User: The target is an acyltransferase from Treponema, possibly just one domain of it, and the binder is a nanobody.

Target sequence: MRSHRSEYKFKRIFIHFFRPLIENCVFISGFQRAKLFRLIGYKNIGKEVFLGCNAIVCKGVKIGKNCIVGAGSVVTKNLEENSVYAGVPAKKVGEHIL

Starting nanobody: QVQLQESGGGLVQAGSSLRLACAATGSIFSIYEMGWYRQAPGKQRGMVAIIYSNGETNYADSVKGRFTISRDNAKNTVYLQMNSLKPEDTATYYCHAIILGPRLGRSEPDAYWGQGTQVTVSS

Backbone model:
Amino acid sequence: MRSHRSEYKFKRIFIHFFRPLIENCVFISGFQRAKLFRLIGYKNIGKEVFLGCNAIVCKGVKIGKNCIVGAGSVVTKNLEENSVYAGVPAKKVGEHIL
Amino acid sequence: QVQLQESGGGLVQAGSSLRLACAATGSIFSIYEMGWYRQAPGKQRGMVAIIYSNGETNYADSVKGRFTISRDNAKNTVYLQMNSLKPEDTATYYCHAIILGPRLGRSEPDAYWGQGTQVTVSS
Repeated sequence: MRSHRSEYKFKRIFIHFFRPLIENCVFISGFQRAKLFRLIGYKNIGKEVFLGCNAIVCKGVKIGKNCIVGAGSVVTKNLEENSVYAGVPAKKVGEHIL
Repeated sequence: QVQLQESGGGLVQAGSSLRLACAATGSIFSIYEMGWYRQAPGKQRGMVAIIYSNGETNYADSVKGRFTISRDNAKNTVYLQMNSLKPEDTATYYCHAIILGPRLGRSEPDAYWGQGTQVTVSS
């Protein structure tokens, strides 16, 4: 009855629908936003990552642990751990030292 | 405790200018970004302008060329100069910042919001 192609189409539509809601939600913290992205399939986002509101993470990009991504940033390349990135495209703007 | 305080909103005619200010006060170790979001009734809160710690800026397309964000690091204050105002700029403007508070134990950065200041642009 159902082909594996229809299951893939449904999964892609589901992610497409929820991704913008997660990106733009002002009621969640940047840590919660990063966690939600990991849950919907962005497995290359490290632990303790803070994603600012309206940040866009391109598919396949790796974000090292303990990074801060500034609000409205567009991440097009892999990010080093323990760093702060911001801008369009995102550039390293500092260290995130605990 | 960290607080953001907005000022400078008001009622103006189309084509006029306003300057908003937002000051961050309290126990602040580091400010990673500051800026402005706005929300009209029935709409989602949307980004207007952000200034990052390295001085780079990001603007919503709808305000590019008309709005300018700037920062006074000595006062932990950002300004939004809003020129050529249009009725569609009518909204509550919220200051937003990502700030690392006091470094007691394991401090975490967080997003902070002001109470909002109303900007109304009449035609």

Where do they meet?

Expert: The nanobody's three CDR loops and some framework residues cover target strands bearing Phe50, Ile68, Val84 and Val93, the loop from Gly70 to Ser73, and helical Phe31. Numbering is sequential along each chain, without an antibody scheme. All structures and binding outcomes here come from computer modelling, not measurement.

User: What happens when the nanobody's Ser53 goes to Asp?

Expert: The modelled interface deteriorates, so the starting design stays. This CDR2 serine only grazes the target's Val93, and with Asp no reliable pose emerges. A charge may be unwelcome beside that hydrophobic side chain.

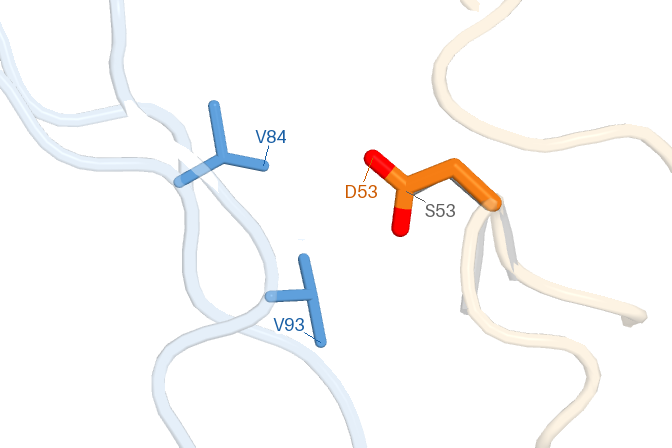
Ser53 to Asp, overlaid on the earlier pose near Val84 and Val93, with the old side chain gray, the new orange and target residues blue. Dashes in these pictures mark polar contacts in a single prediction; the description keeps to bonds found in a majority of the models.

User: And Glu108 to Val, in CDR3?

Expert: This swap is predicted to boost binding and is carried forward. Glu108 rests against the target's Phe31, whereas Val makes no consistent contact. The benefit may come from removing a carboxylate from an aromatic surface.

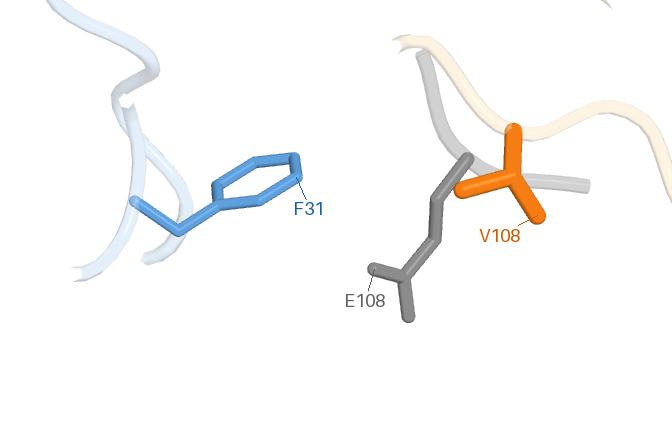
Glu108 to Val, with the target's Phe31.

User: What about Ile50 to Arg, in CDR2?

Expert: It is predicted to be very damaging compared with the best design so far. Ile50 lies against the target's Ala71, and Arg leaves the pose uncertain. A long, charged side chain probably fits poorly against that small nonpolar residue.

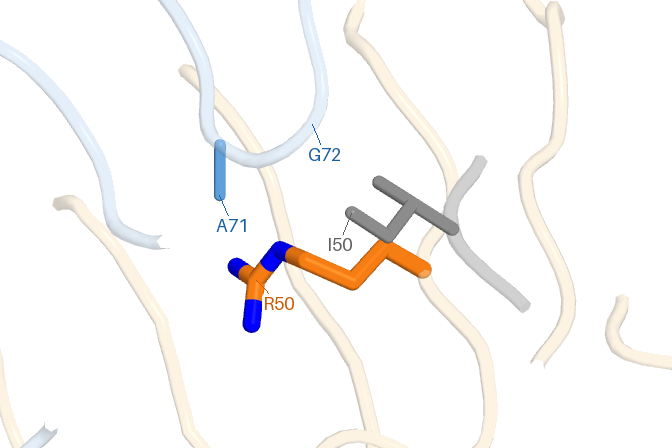
Ile50 to Arg, with the target's Ala71 and Gly72.

User: How does Ala111 to Ser fare?

Expert: The modelled interface deteriorates sharply. This CDR3 alanine just brushes the target's Phe50, yet the Ser design has no dependable pose. So light a contact doesn't explain so large a loss.

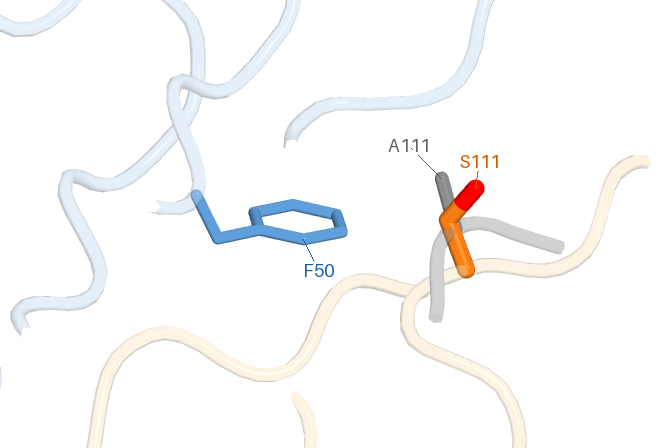
Ala111 to Ser, overlaid on the earlier pose near the target's Phe50.

User: What does Tyr32 to Trp do in CDR1?

Expert: It is predicted to diminish binding greatly. Tyr32 sits against the target's Ile68 and Val84, while Trp keeps only Val84. The larger ring system apparently cannot settle over both.

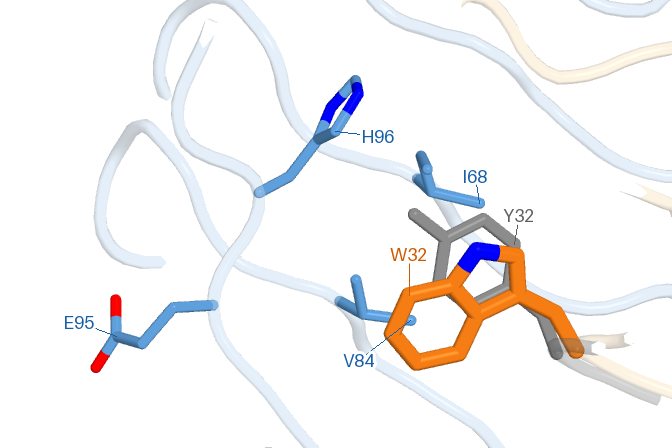
Tyr32 to Trp, with the target's Ile68, Val84, Glu95 and His96.

User: And its neighbour, Glu33 to His?

Expert: Predicted binding falls steeply. Glu33 nestles against the target's Gly70 and Ala71 and hydrogen-bonds to the Ala71 backbone. With His the model finds no convincing arrangement, perhaps because the ring cannot reproduce that bond.

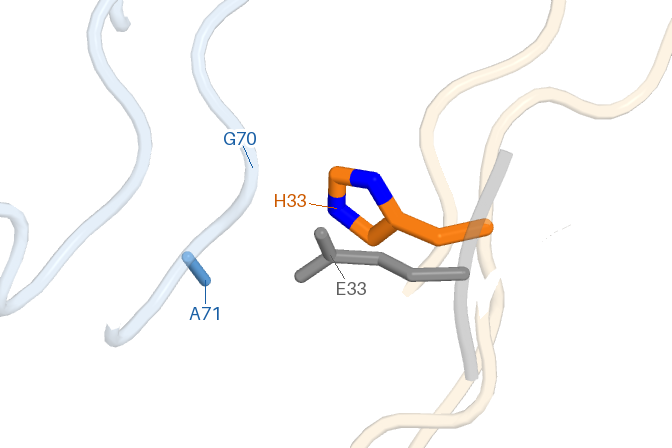
Glu33 to His, with the target's Gly70 and Ala71.

User: What about Tyr52 to Phe, in CDR2?

Expert: The modelled interface deteriorates badly. Tyr52 covers the target's Gly70, Ala86 and Gly87 and hydrogen-bonds to the Ala71 backbone. Phe, lacking the hydroxyl, merely skims Gly70 and Ala71, and the pose shifts. The nanobody's Glu33 and Ile50 lose their packing on Ala71, and its Tyr37 loses a hydrogen bond to the target's Asn54. The hydroxyl seems to help position the whole nanobody.

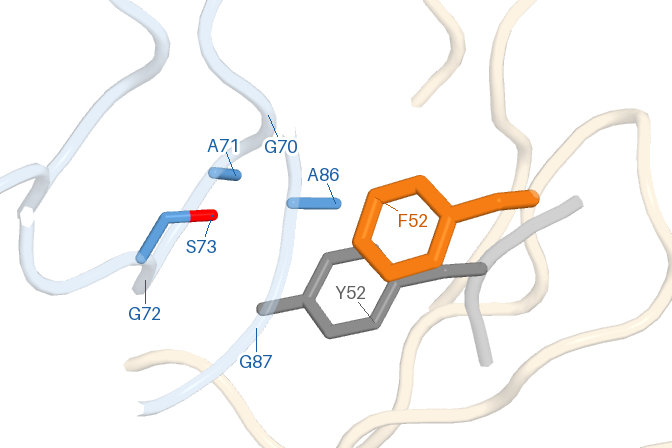
Tyr52 to Phe, with the target's Gly70 to Ser73, Ala86 and Gly87.

User: And Tyr52 to His?

Expert: This is predicted to diminish binding, though less than Phe. Of tyrosine's target partners, His retains only Ala86. The nanobody's Tyr37 gains contact with the target's Ala71, but its Asn58 loses a hydrogen bond to the Gly72 backbone. The site appears to need both tyrosine's reach and its polar tip.

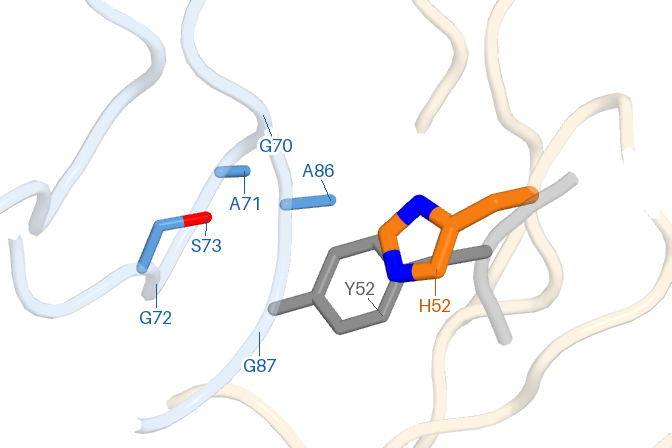
Tyr52 to His, with the target's Gly70 to Ser73, Ala86 and Gly87.

User: What happens with Asn58 to Tyr?

Expert: A large drop in binding is predicted. Asn58, in CDR2, makes that bond to the target's Gly72 backbone, and with Tyr the pose becomes unreliable. A bulky ring is probably a poor substitute for a short amide there.

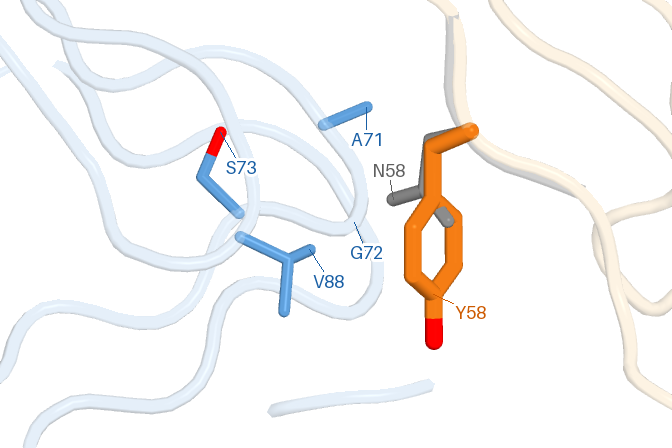
Asn58 to Tyr, overlaid on the earlier pose near the target's Ala71, Gly72, Ser73 and Val88.

User: How about Tyr32 to Arg?

Expert: That is predicted to be severely damaging. Tyrosine's fit against the target's Ile68 and Val84 gives way to no clear pose. A flexible, charged chain likely suits this hydrophobic patch poorly.

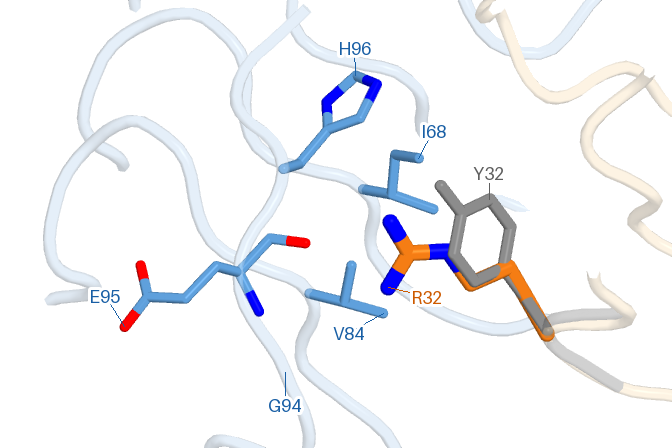
Tyr32 to Arg, overlaid on the earlier pose near the target's Ile68, Val84 and Gly94 to His96.

User: And Ile98 to Thr, in CDR3?

Expert: The modelled interface deteriorates heavily. The nanobody's Ile98 leans on the target's Phe50, and the Thr design cannot be placed with confidence. Being smaller and more polar, Thr presumably offers the ring too little nonpolar surface.

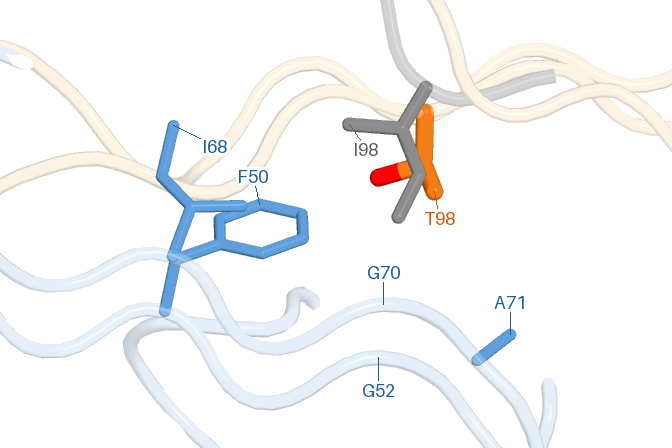
Ile98 to Thr, overlaid on the earlier pose near the target's Phe50, Gly52, Ile68, Gly70 and Ala71.

User: What about the nanobody's Asn54 to Glu?

Expert: It is predicted to diminish binding substantially. Both side chains touch the target's Val93, but with Glu the nearby CDR2 residue Glu56 loses its salt bridge to the target's Lys91. A second carboxylate so close may disturb that pairing.

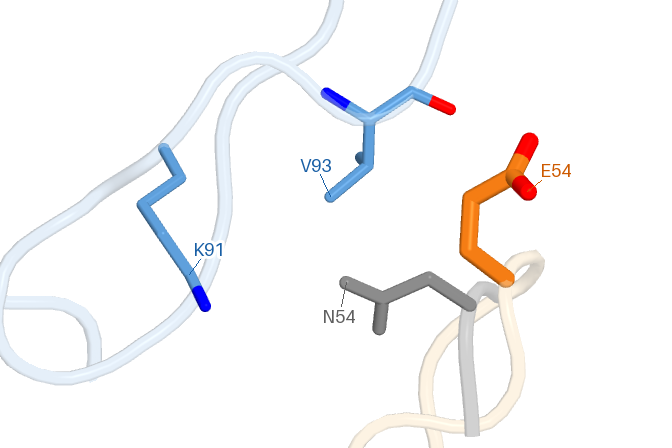
The nanobody's Asn54 to Glu, with the target's Lys91 and Val93.

User: How does Glu33 to Val turn out?

Expert: The modelled interface is far poorer, with no trustworthy pose. Valine's side chain cannot replace glutamate's hydrogen bond to the target's Ala71 backbone. Together with His, this suggests that glutamate's length and bonding geometry matter.

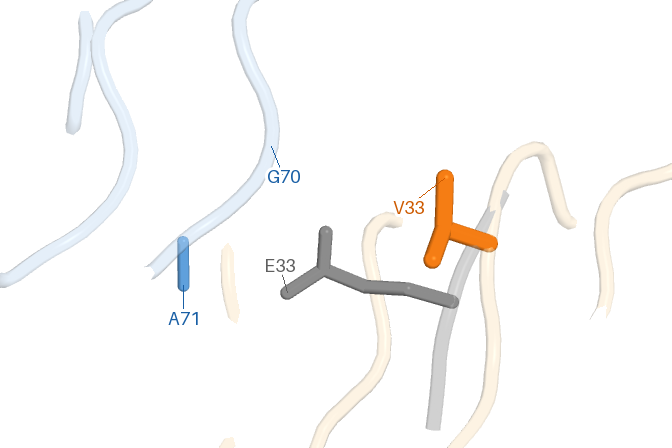
Glu33 to Val, with the target's Gly70 and Ala71.

User: And Tyr32 to Met?

Expert: Again, the swap is predicted to be highly damaging, and the pose is unresolved. Met is hydrophobic, so that property alone seems insufficient for the target's Ile68 and Val84. Tyrosine's shape probably counts too.

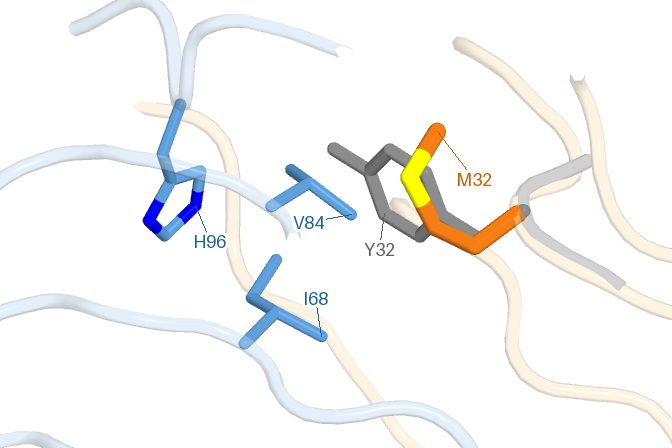
Tyr32 to Met, with the target's Ile68, Val84 and His96.

User: What does Pro109 to Gln do?

Expert: Computed binding declines sharply. This CDR3 proline tucks against the target's Phe31 and Ile68, while Gln yields no settled pose. The swap may cost both nonpolar packing and loop rigidity.

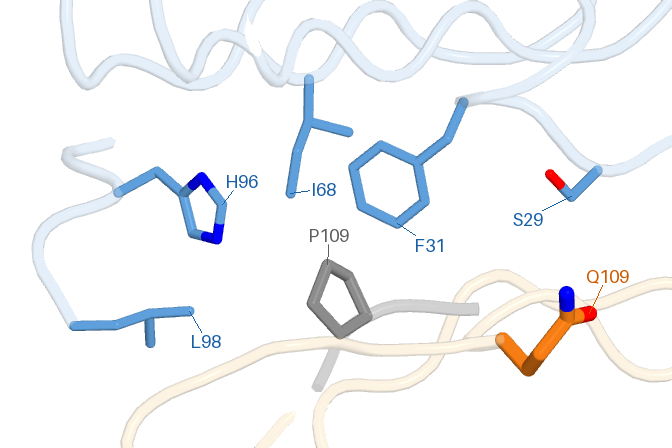
Pro109 to Gln, overlaid on the earlier pose near the target's Ser29, Phe31, Ile68, His96 and Leu98.

User: And next door, Asp110 to Ser?

Expert: The modelled interface deteriorates. Asp and Ser each make only glancing contact with the target's Phe50, so the contacts don't reveal why.

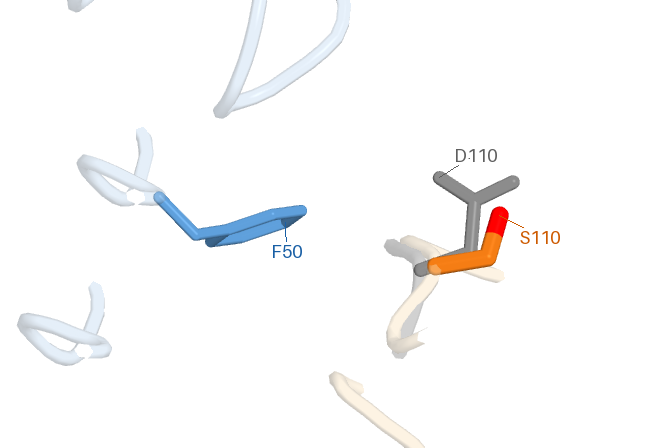
Asp110 to Ser, with the target's Phe50.

User: What about Ser30 to Arg, in CDR1?

Expert: It is predicted to be advantageous, and joins Val108 in the best design so far. Ser30 has no stable target contact, but Arg hydrogen-bonds to the backbone of the target's Glu95. Its length plausibly bridges a gap that serine cannot.

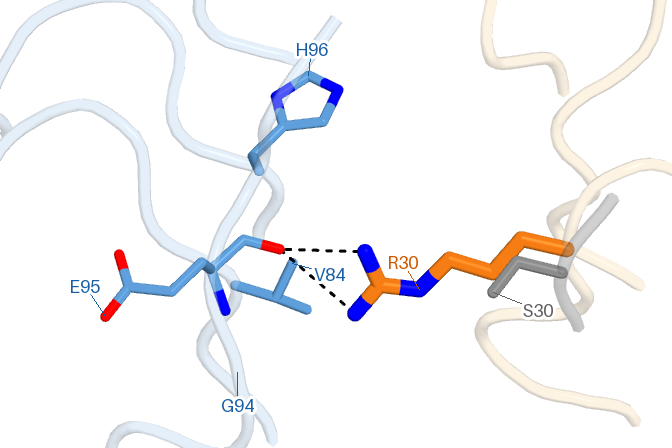
Ser30 to Arg, with the target's Val84, Gly94, Glu95 and His96.

User: And Ser107 to Arg, in CDR3?

Expert: The modelled interface improves, so Arg107 is kept as well. Old and new side chains alike only brush the target's Leu98, which leaves the gain unexplained.

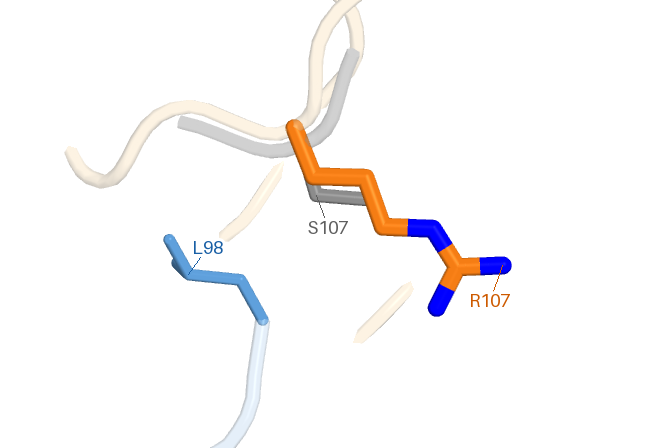
Ser107 to Arg, with the target's Leu98.

User: How does Tyr32 to Ser fare?

Expert: It is predicted to diminish binding greatly. In the best design so far, Tyr32 lies against the target's Ile68, Val84 and His96, and hydrogen-bonds to His96. Ser loses His96 and scarcely reaches the other two. The nanobody's Leu100 and Val108 gain contacts with the target's Ile68 and Phe31, respectively, but apparently cannot make up for the missing ring.

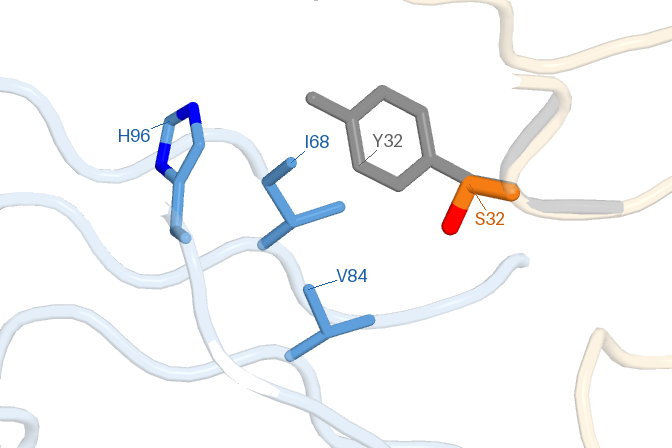
Tyr32 to Ser, with the target's Ile68, Val84 and His96.

User: Which design comes out best overall?

Expert: The one combining Glu108 to Val, Ser30 to Arg and Ser107 to Arg. Its modelled interface is confidently placed and far better than the starting one.

Final nanobody: QVQLQESGGGLVQAGSSLRLACAATGSIFRIYEMGWYRQAPGKQRGMVAIIYSNGETNYADSVKGRFTISRDNAKNTVYLQMNSLKPEDTATYYCHAIILGPRLGRRVPDAYWGQGTQVTVSS

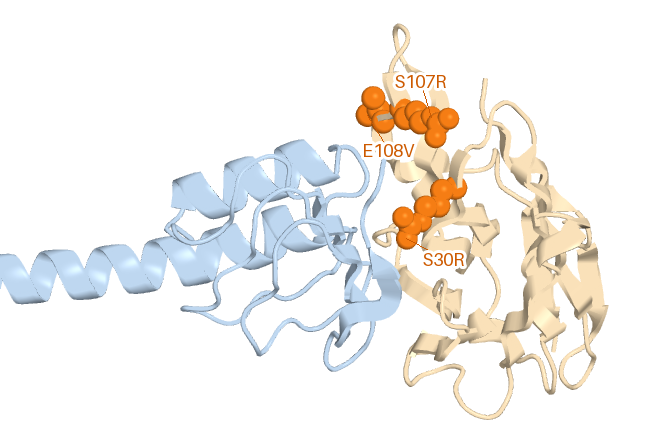
The final complex, with the target pale blue, the nanobody pale orange and the changed side chains as orange spheres.

User: So what does this target want from a binder?

Expert: The predictions favor hydrogen bonds to the exposed backbone of its Ala71 and Gly72, supplied by the nanobody's Glu33, Tyr52 and Asn58, with nonpolar Ile50 alongside. They also favor well-fitted cover for its hydrophobic residues: the nanobody's Tyr32 on Ile68 and Val84, Ile98 on Phe50, and Pro109 on Phe31, Phe50 and Ile68. Tyrosine outperforms every alternative tried at 32 and 52.

The predicted gains lie at lightly engaged nanobody positions: Arg30 reaching the target's Glu95 backbone, uncharged Val108, and Arg107. Light contact doesn't guarantee freedom, though, since Asp110 and Ala111 both fare better than serine. The predictions argue against resizing the central side chains, adding polarity against the hydrophobic patches, or placing acids at 53 or 54, near the salt bridge between the nanobody's Glu56 and the target's Lys91.